Fitting a helical minibinder to the Uxu operon transcriptional regulator

A largely greasy protein surface poses a two-sided problem for a binder. Leucine, isoleucine and alanine side chains reward greasy partners that fill the space beside them, but they offer little to hold a charged group. Around them lie lysines, arginines and glutamates, which favor opposite charges and disfavor like ones, and exposed stretches of backbone that can accept or donate hydrogen bonds. A good binder has to satisfy all of these at once. The target here is the Uxu operon transcriptional regulator from Pseudomonadota, and the site is of this mixed kind, built from helices and the loops between them. The binder is a helical minibinder of 91 residues.

Everything below, structures and outcomes alike, comes from a structural model: the effects are likely, but none has been checked by experiment. A change such as M23L means that methionine at position 23 became leucine. Each round altered the working design, meaning the best one so far, and a change was kept only if the result was predicted to bind better.

The target sequence is: MAARLRDLISSGSLPPGSRLPAERELAEQLNVHRRTIRKALSALAHEGAVTRHVGRGTFVGSTSVGPEIGVLPNSIAPMELMDARLGIEPVIAAEAALRAKQPDLRRMRLCLRHSDEARTYERFEEWDAALHRSIAEATQNVVFVMIMDMFGKVRASEEWDRLKRRSLTPERRALYRRQHLMAVDAIEARDAKQASVAMREHLKSVRDVMIDAAAV

The starting design is: SAAERLEEMEARILGMMLMFFKMSRRAGRPALAKRFARLFQSFADGDYDRAARILEDIKRRNAASEHEFERELLPRLDDLQEAMREFRRAQ

At the outset the model could not settle on where this binder sits, so its first contacts are unknown.

Round 1 brought together M23L on the binder's first helix and A37M on its second. Computed binding went down, and the starting design stayed in place. Both changes put one greasy side chain in place of another. Neither the old nor the new binder could be placed reliably on the target, so there are no contacts to explain the drop.

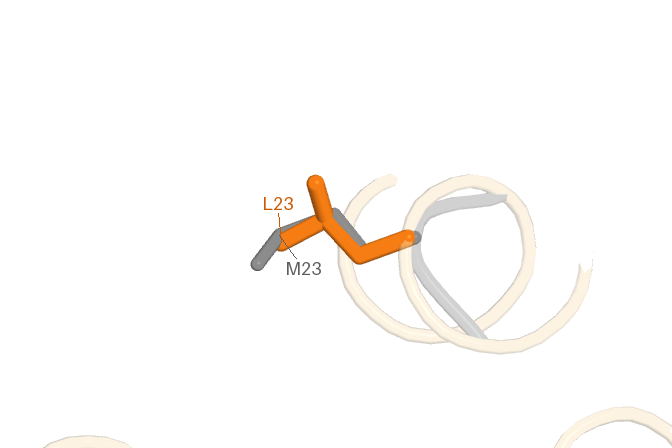
The binder change M23L, with the old side chain in gray and the new one in orange; the target is blue in these close-ups, but none of its residues is close enough to be drawn. Throughout, dashed lines are the polar contacts of just the one model drawn; the description keeps to bonds found in a majority of the models.

Round 2 combined R25S on the first helix with L73W and P75E on the fourth. The trio was predicted to bind far better, and all three changes were carried forward. The binder now had a predicted position on the target. S25 lay in light contact with the target's R123, W73 made slight contact with the target's S11 and S13, and E75 had no lasting partner. Losing a positive charge near R123 may have helped, since like charges repel. Still, contacts this light do not account for so large a gain, and the three changes were not separated.

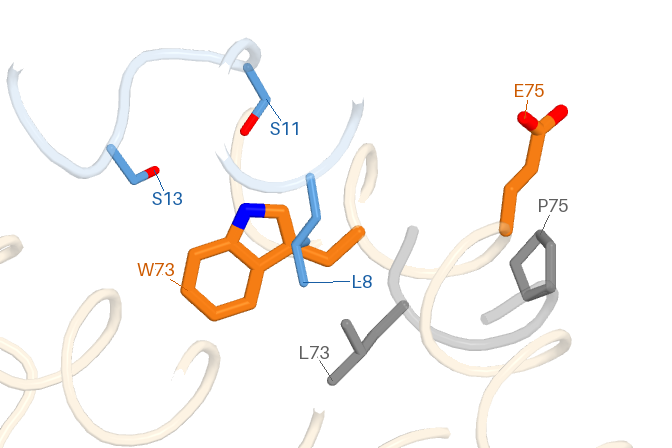
The binder changes L73W and P75E, shown with the target's L8, S11 and S13.

Round 3 made three changes on the first helix: L14Y, F20S and M23Q. They were expected to reduce affinity greatly, and the working design was left as it was. In that design, the binder's L14 sat against the target's T36 and A40, F20 against the target's L8, and M23 against the target's L8 and L14. With the changes, the model lost any reliable placement. F20S and M23Q both put a polar side chain where a greasy one had faced leucine, which probably hurt, though the share of each change is unknown.

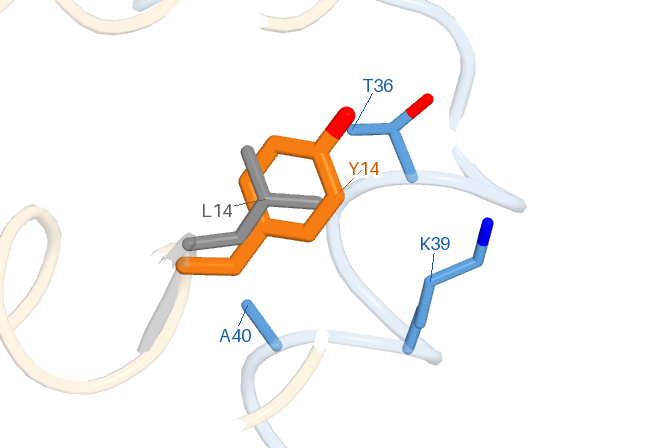
The binder change L14Y, shown with the target's T36, K39 and A40.

Round 4 paired L14M and L18V on the first helix with Q41E on the second. Computed binding fell steeply, and none of the three was kept. Before the round, the binder's L14 held its place by T36 and A40, L18 nestled among the target's L26, A40 and L41, and the side chain of Q41 hydrogen-bonded to the backbone of the target's L30. Afterward no dependable pose remained. Methionine and valine are still greasy, so if those two changes contributed, size or shape is the likelier reason. Q41E, which brings in a negative charge, could equally be to blame.

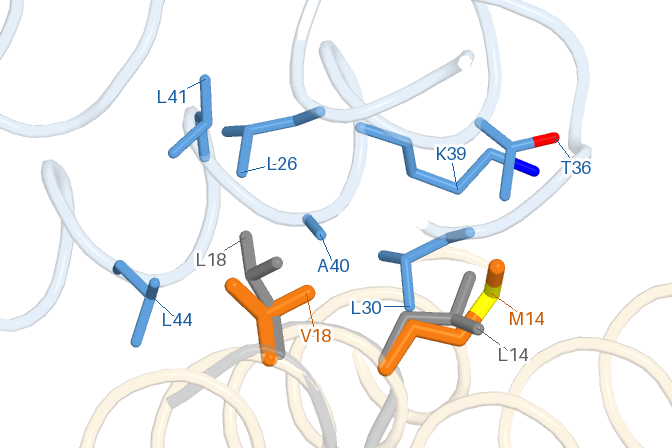
The binder changes L14M and L18V, shown with the target's L26, L30, T36, K39, A40, L41 and L44.

Round 5 joined A37Q on the second helix to R76P on the fourth. The pair was predicted to improve binding, and both changes entered the working design. A37 had only brushed the target's L30, whereas Q37 lay against it and its side chain hydrogen-bonded to the L30 backbone. At position 76, arginine had rested on the target's L8, while proline sat against R4 and L5. Nearby, F20 shifted from L8 to L5, K22 gained contact with the target's L20, and the Q41 hydrogen bond moved from the backbone of L30 to that of N31. Glutamine is longer than alanine and polar, which probably explains its firmer hold, but the round does not show which change mattered more.

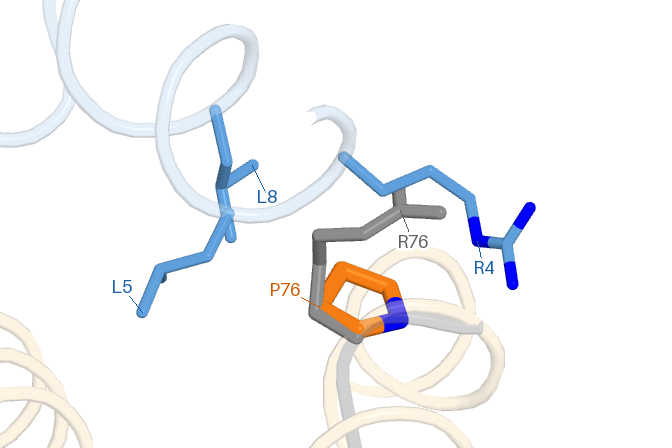
The binder change R76P, shown with the target's R4, L5 and L8.

Round 6 altered two neighbors on the first helix, G15N and M16K. This was predicted to impair binding severely, and the working design did not change. G15 had been in slight contact with the target's A40 and L44, and M16 had leaned on the target's L5. The model could not place the altered binder with any certainty. A charged lysine is a poor match for a leucine, which may be part of the cause, although G15N was never tested apart from it.

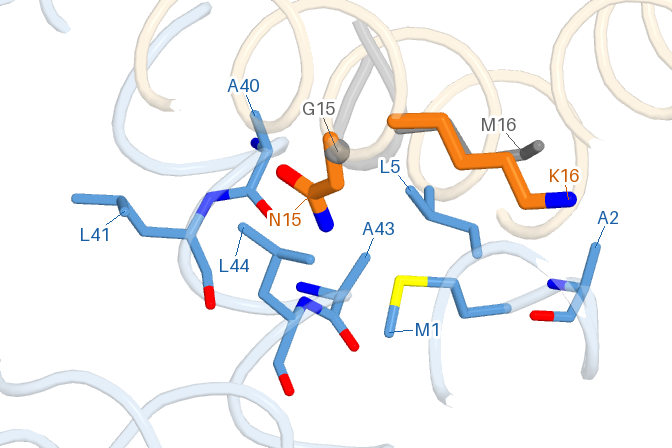
The binder changes G15N and M16K, shown with the target's M1, A2, L5, A40, L41, A43 and L44.

Round 7 made a single change on the first helix, M23A. Computed binding went down, and methionine stayed. M23 had covered the target's L8, S13 and L14, while A23 reached only L14. The neighboring K22 also lost its contact with L20. The likely reason is size: alanine is too small to cover what methionine covered.

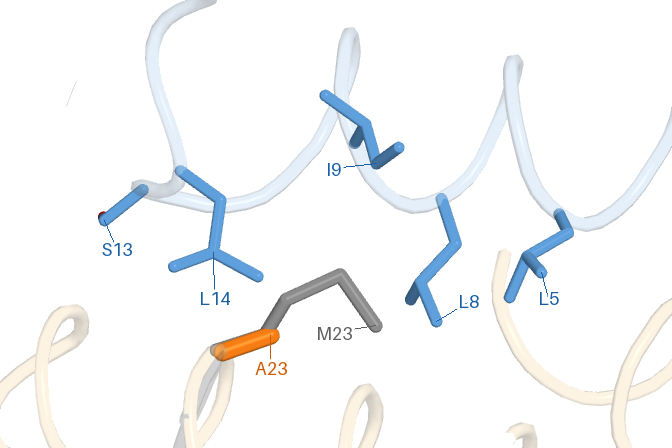
The binder change M23A, shown with the target's L5, L8, I9, S13 and L14.

Round 8 was also a single change, Q41N on the second helix. It was predicted to bind worse and was dropped. Both side chains hydrogen-bonded to the backbone of the target's N31, but only glutamine also lay against N31 and V32. Asparagine is shorter by one carbon, which probably cost it that second contribution.

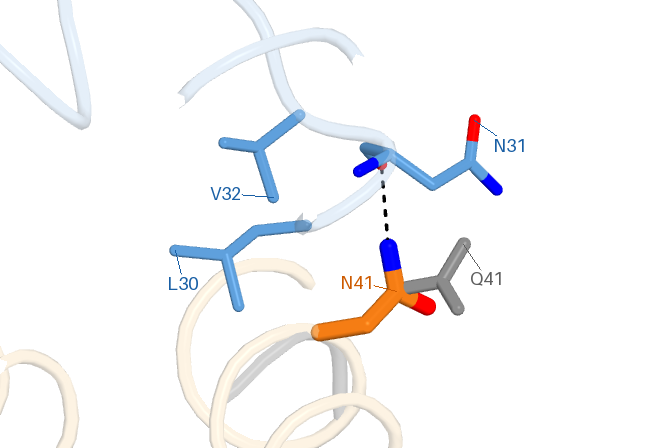
The binder change Q41N, shown with the target's L30, N31 and V32.

Round 9 combined Q37A on the second helix with W73L on the fourth, putting back the residues the starting design had at both positions. The result was expected to be weaker binding, so Q37 and W73 remained. Q37 lost its hydrogen bond to the L30 backbone and became an alanine that just grazed L30. W73 had rested against the target's L8, and L73 touched it only lightly. K22 also let go of the target's L14 and L20, and Q41 no longer lay against N31. Both new side chains are smaller, which fits the thinner contacts, but the loss cannot be divided between them.

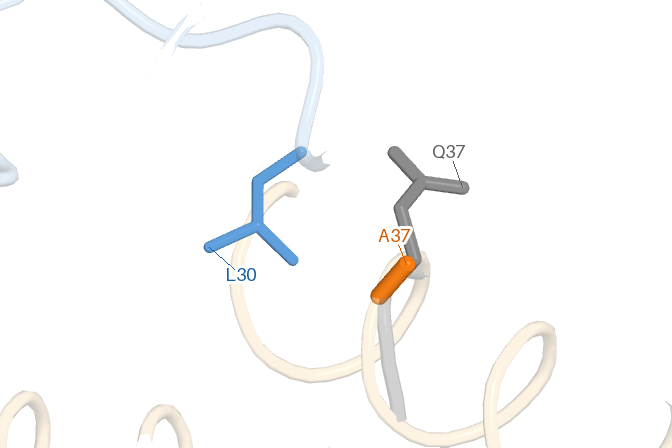
The binder change Q37A, shown with the target's L30.

Round 10 placed E8R, L14V and L18M together on the first helix. Affinity was predicted to drop sharply, and the working design held. E8 had no lasting partner on the target. The binder's L14 sat by T36 and A40, and L18 by L26 and L41, and all of this was lost along with the predicted pose. Valine and methionine are greasy like leucine, so any harm from them would more likely lie in size or shape. The reversed charge at position 8 cannot be ruled out.

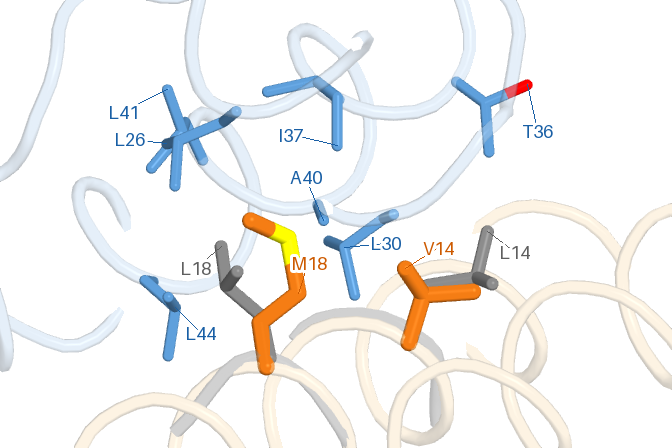
The binder changes L14V and L18M, shown with the target's L26, L30, T36, I37, A40, L41 and L44.

Round 11 brought M19R and M23R on the first helix together with Q37A on the second. Computed binding went down by a large margin, and nothing was carried forward. M19 had been surrounded by the target's I9, L14 and L44, and M23 by L8, S13 and L14, while Q37 held L30. No trustworthy pose survived. Two positive charges set against mostly greasy residues are a probable cause, with the loss of Q37 perhaps adding to it.

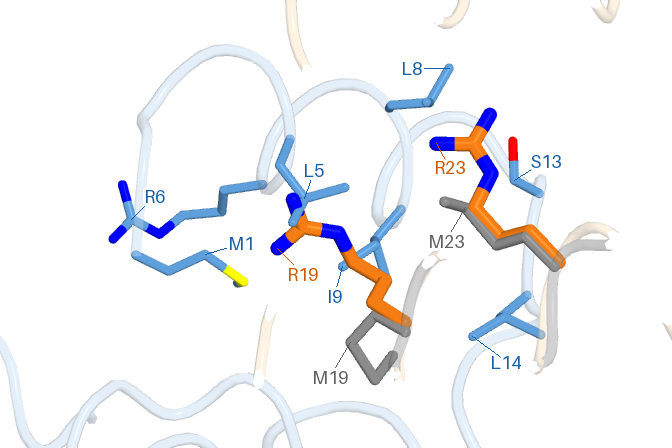
The binder changes M19R and M23R, shown with the target's M1, L5, R6, L8, I9, S13 and L14.

Round 12 tested Q41I alone, on the second helix. It was predicted to bind far worse, and glutamine was retained. Q41 had hydrogen-bonded through its side chain to the backbone of N31 while lying against N31 and V32. With isoleucine, the model no longer found a firm position for the binder. An isoleucine side chain cannot form hydrogen bonds, so the loss of that bond is the likely reason.

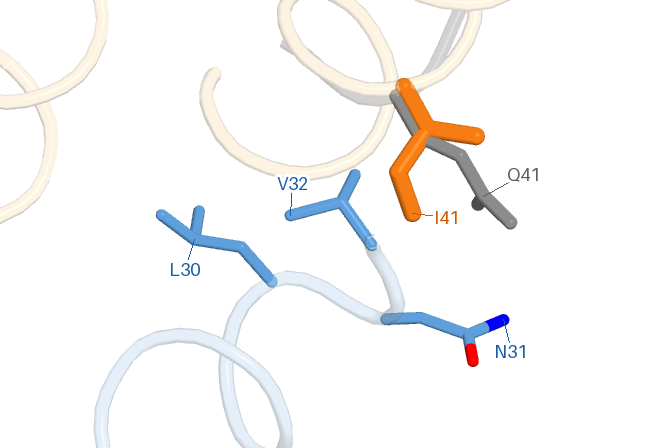
The binder change Q41I, shown with the target's L30, N31 and V32.

Round 13 tested K22L alone, on the first helix. It was predicted to improve binding, and L22 joined the working design. Lysine and leucine lay against the same three target residues, L14, L20 and P21, and the only recorded gain was contact between the binder's L18 and the target's A40. Since the list of contacts hardly moved, the kind of side chain probably matters more: leucine is greasy, like these neighbors, while lysine carries a charge.

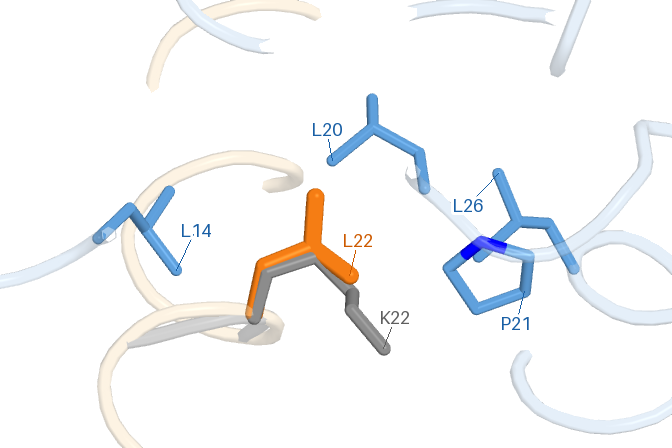
The binder change K22L, shown with the target's L14, L20, P21 and L26.

Round 14 combined R26G on the first helix with W73L and E75P on the fourth, the last two again restoring starting residues. Computed binding dropped heavily, and all three were set aside. R26 had rested against the target's L14 and P15 and formed a salt bridge with E126, and its backbone had hydrogen-bonded to R123, despite the like charge there. W73 had lain on L8 and E75 against R4. The changed binder had no clear placement. Glycine has no side chain with which to form the salt bridge, a plausible part of the loss, but the three changes were not tested apart.

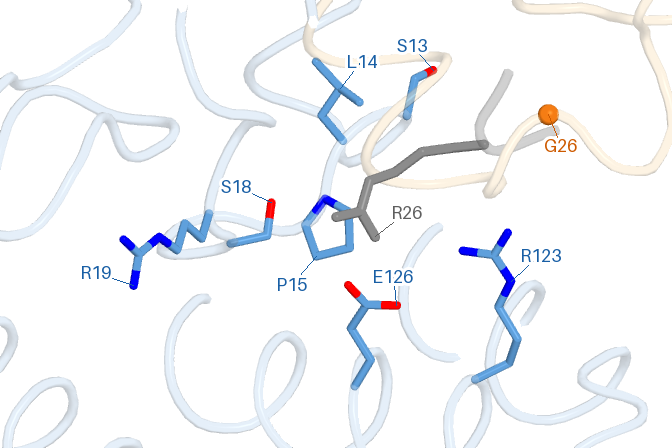
The binder change R26G, shown with the target's S13, L14, P15, S18, R19, R123 and E126.

Round 15 changed two adjacent residues on the first helix, L14F and G15Q. The pair was expected to reduce affinity greatly and was not kept. The new contacts look good on paper: F14 still met T36 and A40, and Q15 lay against A40, A43 and L44 and hydrogen-bonded to the L44 backbone. Elsewhere, the binder's F40 came away from the target's A40, and Q41 lost its hydrogen bond to N31. Both new side chains are bulkier, and they may have disturbed the fit around them, but the contacts do not fully explain so large a drop.

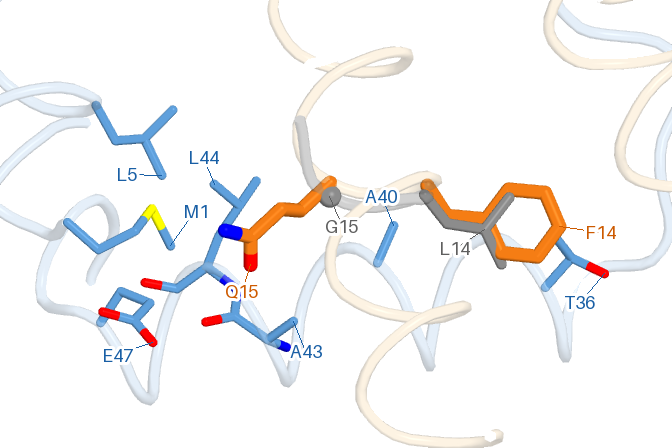
The binder changes L14F and G15Q, shown with the target's M1, L5, T36, A40, A43, L44 and E47.

Round 16 tested M19R alone, on the first helix. It was predicted to bind far worse, and methionine stayed. M19 had sat firmly among the target's I9, L14 and L44. R19 made only light contact with I9, L14, E47 and A49, and the binder's L18 lost its hold on L26. Arginine's charge suits a greasy pocket poorly, and having the negative E47 nearby evidently did not make up for that in the model.

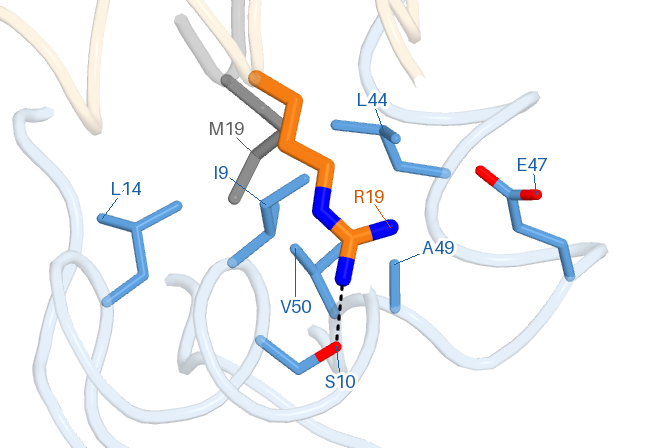
The binder change M19R, shown with the target's I9, S10, L14, L44, E47, A49 and V50.

The best design overall is therefore the one reached in round 13. It carries R25S, L73W, P75E, A37Q, R76P and K22L, has a confidently predicted interface, and is predicted to bind far better than the starting design.

The final design is: SAAERLEEMEARILGMMLMFFLMSSRAGRPALAKRFQRLFQSFADGDYDRAARILEDIKRRNAASEHEFEREWLEPLDDLQEAMREFRRAQ

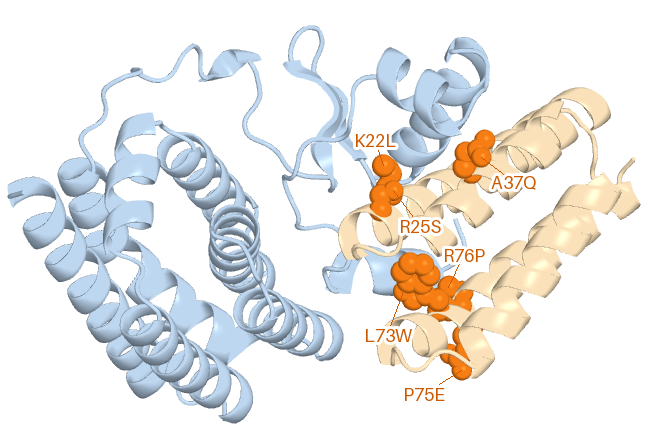
The whole final complex, with the target in pale blue, the binder in pale orange, and the side chains that differ from the starting design as orange spheres.

What does this target want from a binder? The predictions favor a first helix with a greasy face. M19 and M23 should stay uncharged and large enough to cover the target's I9, L8 and L14: arginine at 19 and alanine at 23 each lowered computed binding on their own. Leucine is favored over lysine at 22, beside L14, L20 and P21. Leucine also looks best at 14 and 18, where every substitute, even a greasy one, came with a loss, though always alongside other changes. With the same caution, position 15 seems to suit glycine, and positions 16 and 20 greasy residues that can meet L5.

On the second helix, the predictions favor side chains that can both hydrogen-bond to the target's backbone and lie against its surface. Glutamine at 41 has the clearest support, since shortening it cost some predicted affinity and replacing it with isoleucine cost much more. Glutamine at 37 probably plays a similar role at L30, but it was never tested alone.

At the edges, charge should be matched. R26 pairs with E126 in the final model, as do E10 with K39, R12 with E47, and D79 with R4, although the last three were never varied. On the fourth helix, W73, E75 and P76 sit near L8, R4 and L5 and belong to the favored set, but their separate contributions remain open. The things to avoid are charges aimed at the leucine-rich center, side chains too short to keep their contacts, and the assumption that a new contact or hydrogen bond must mean tighter predicted binding.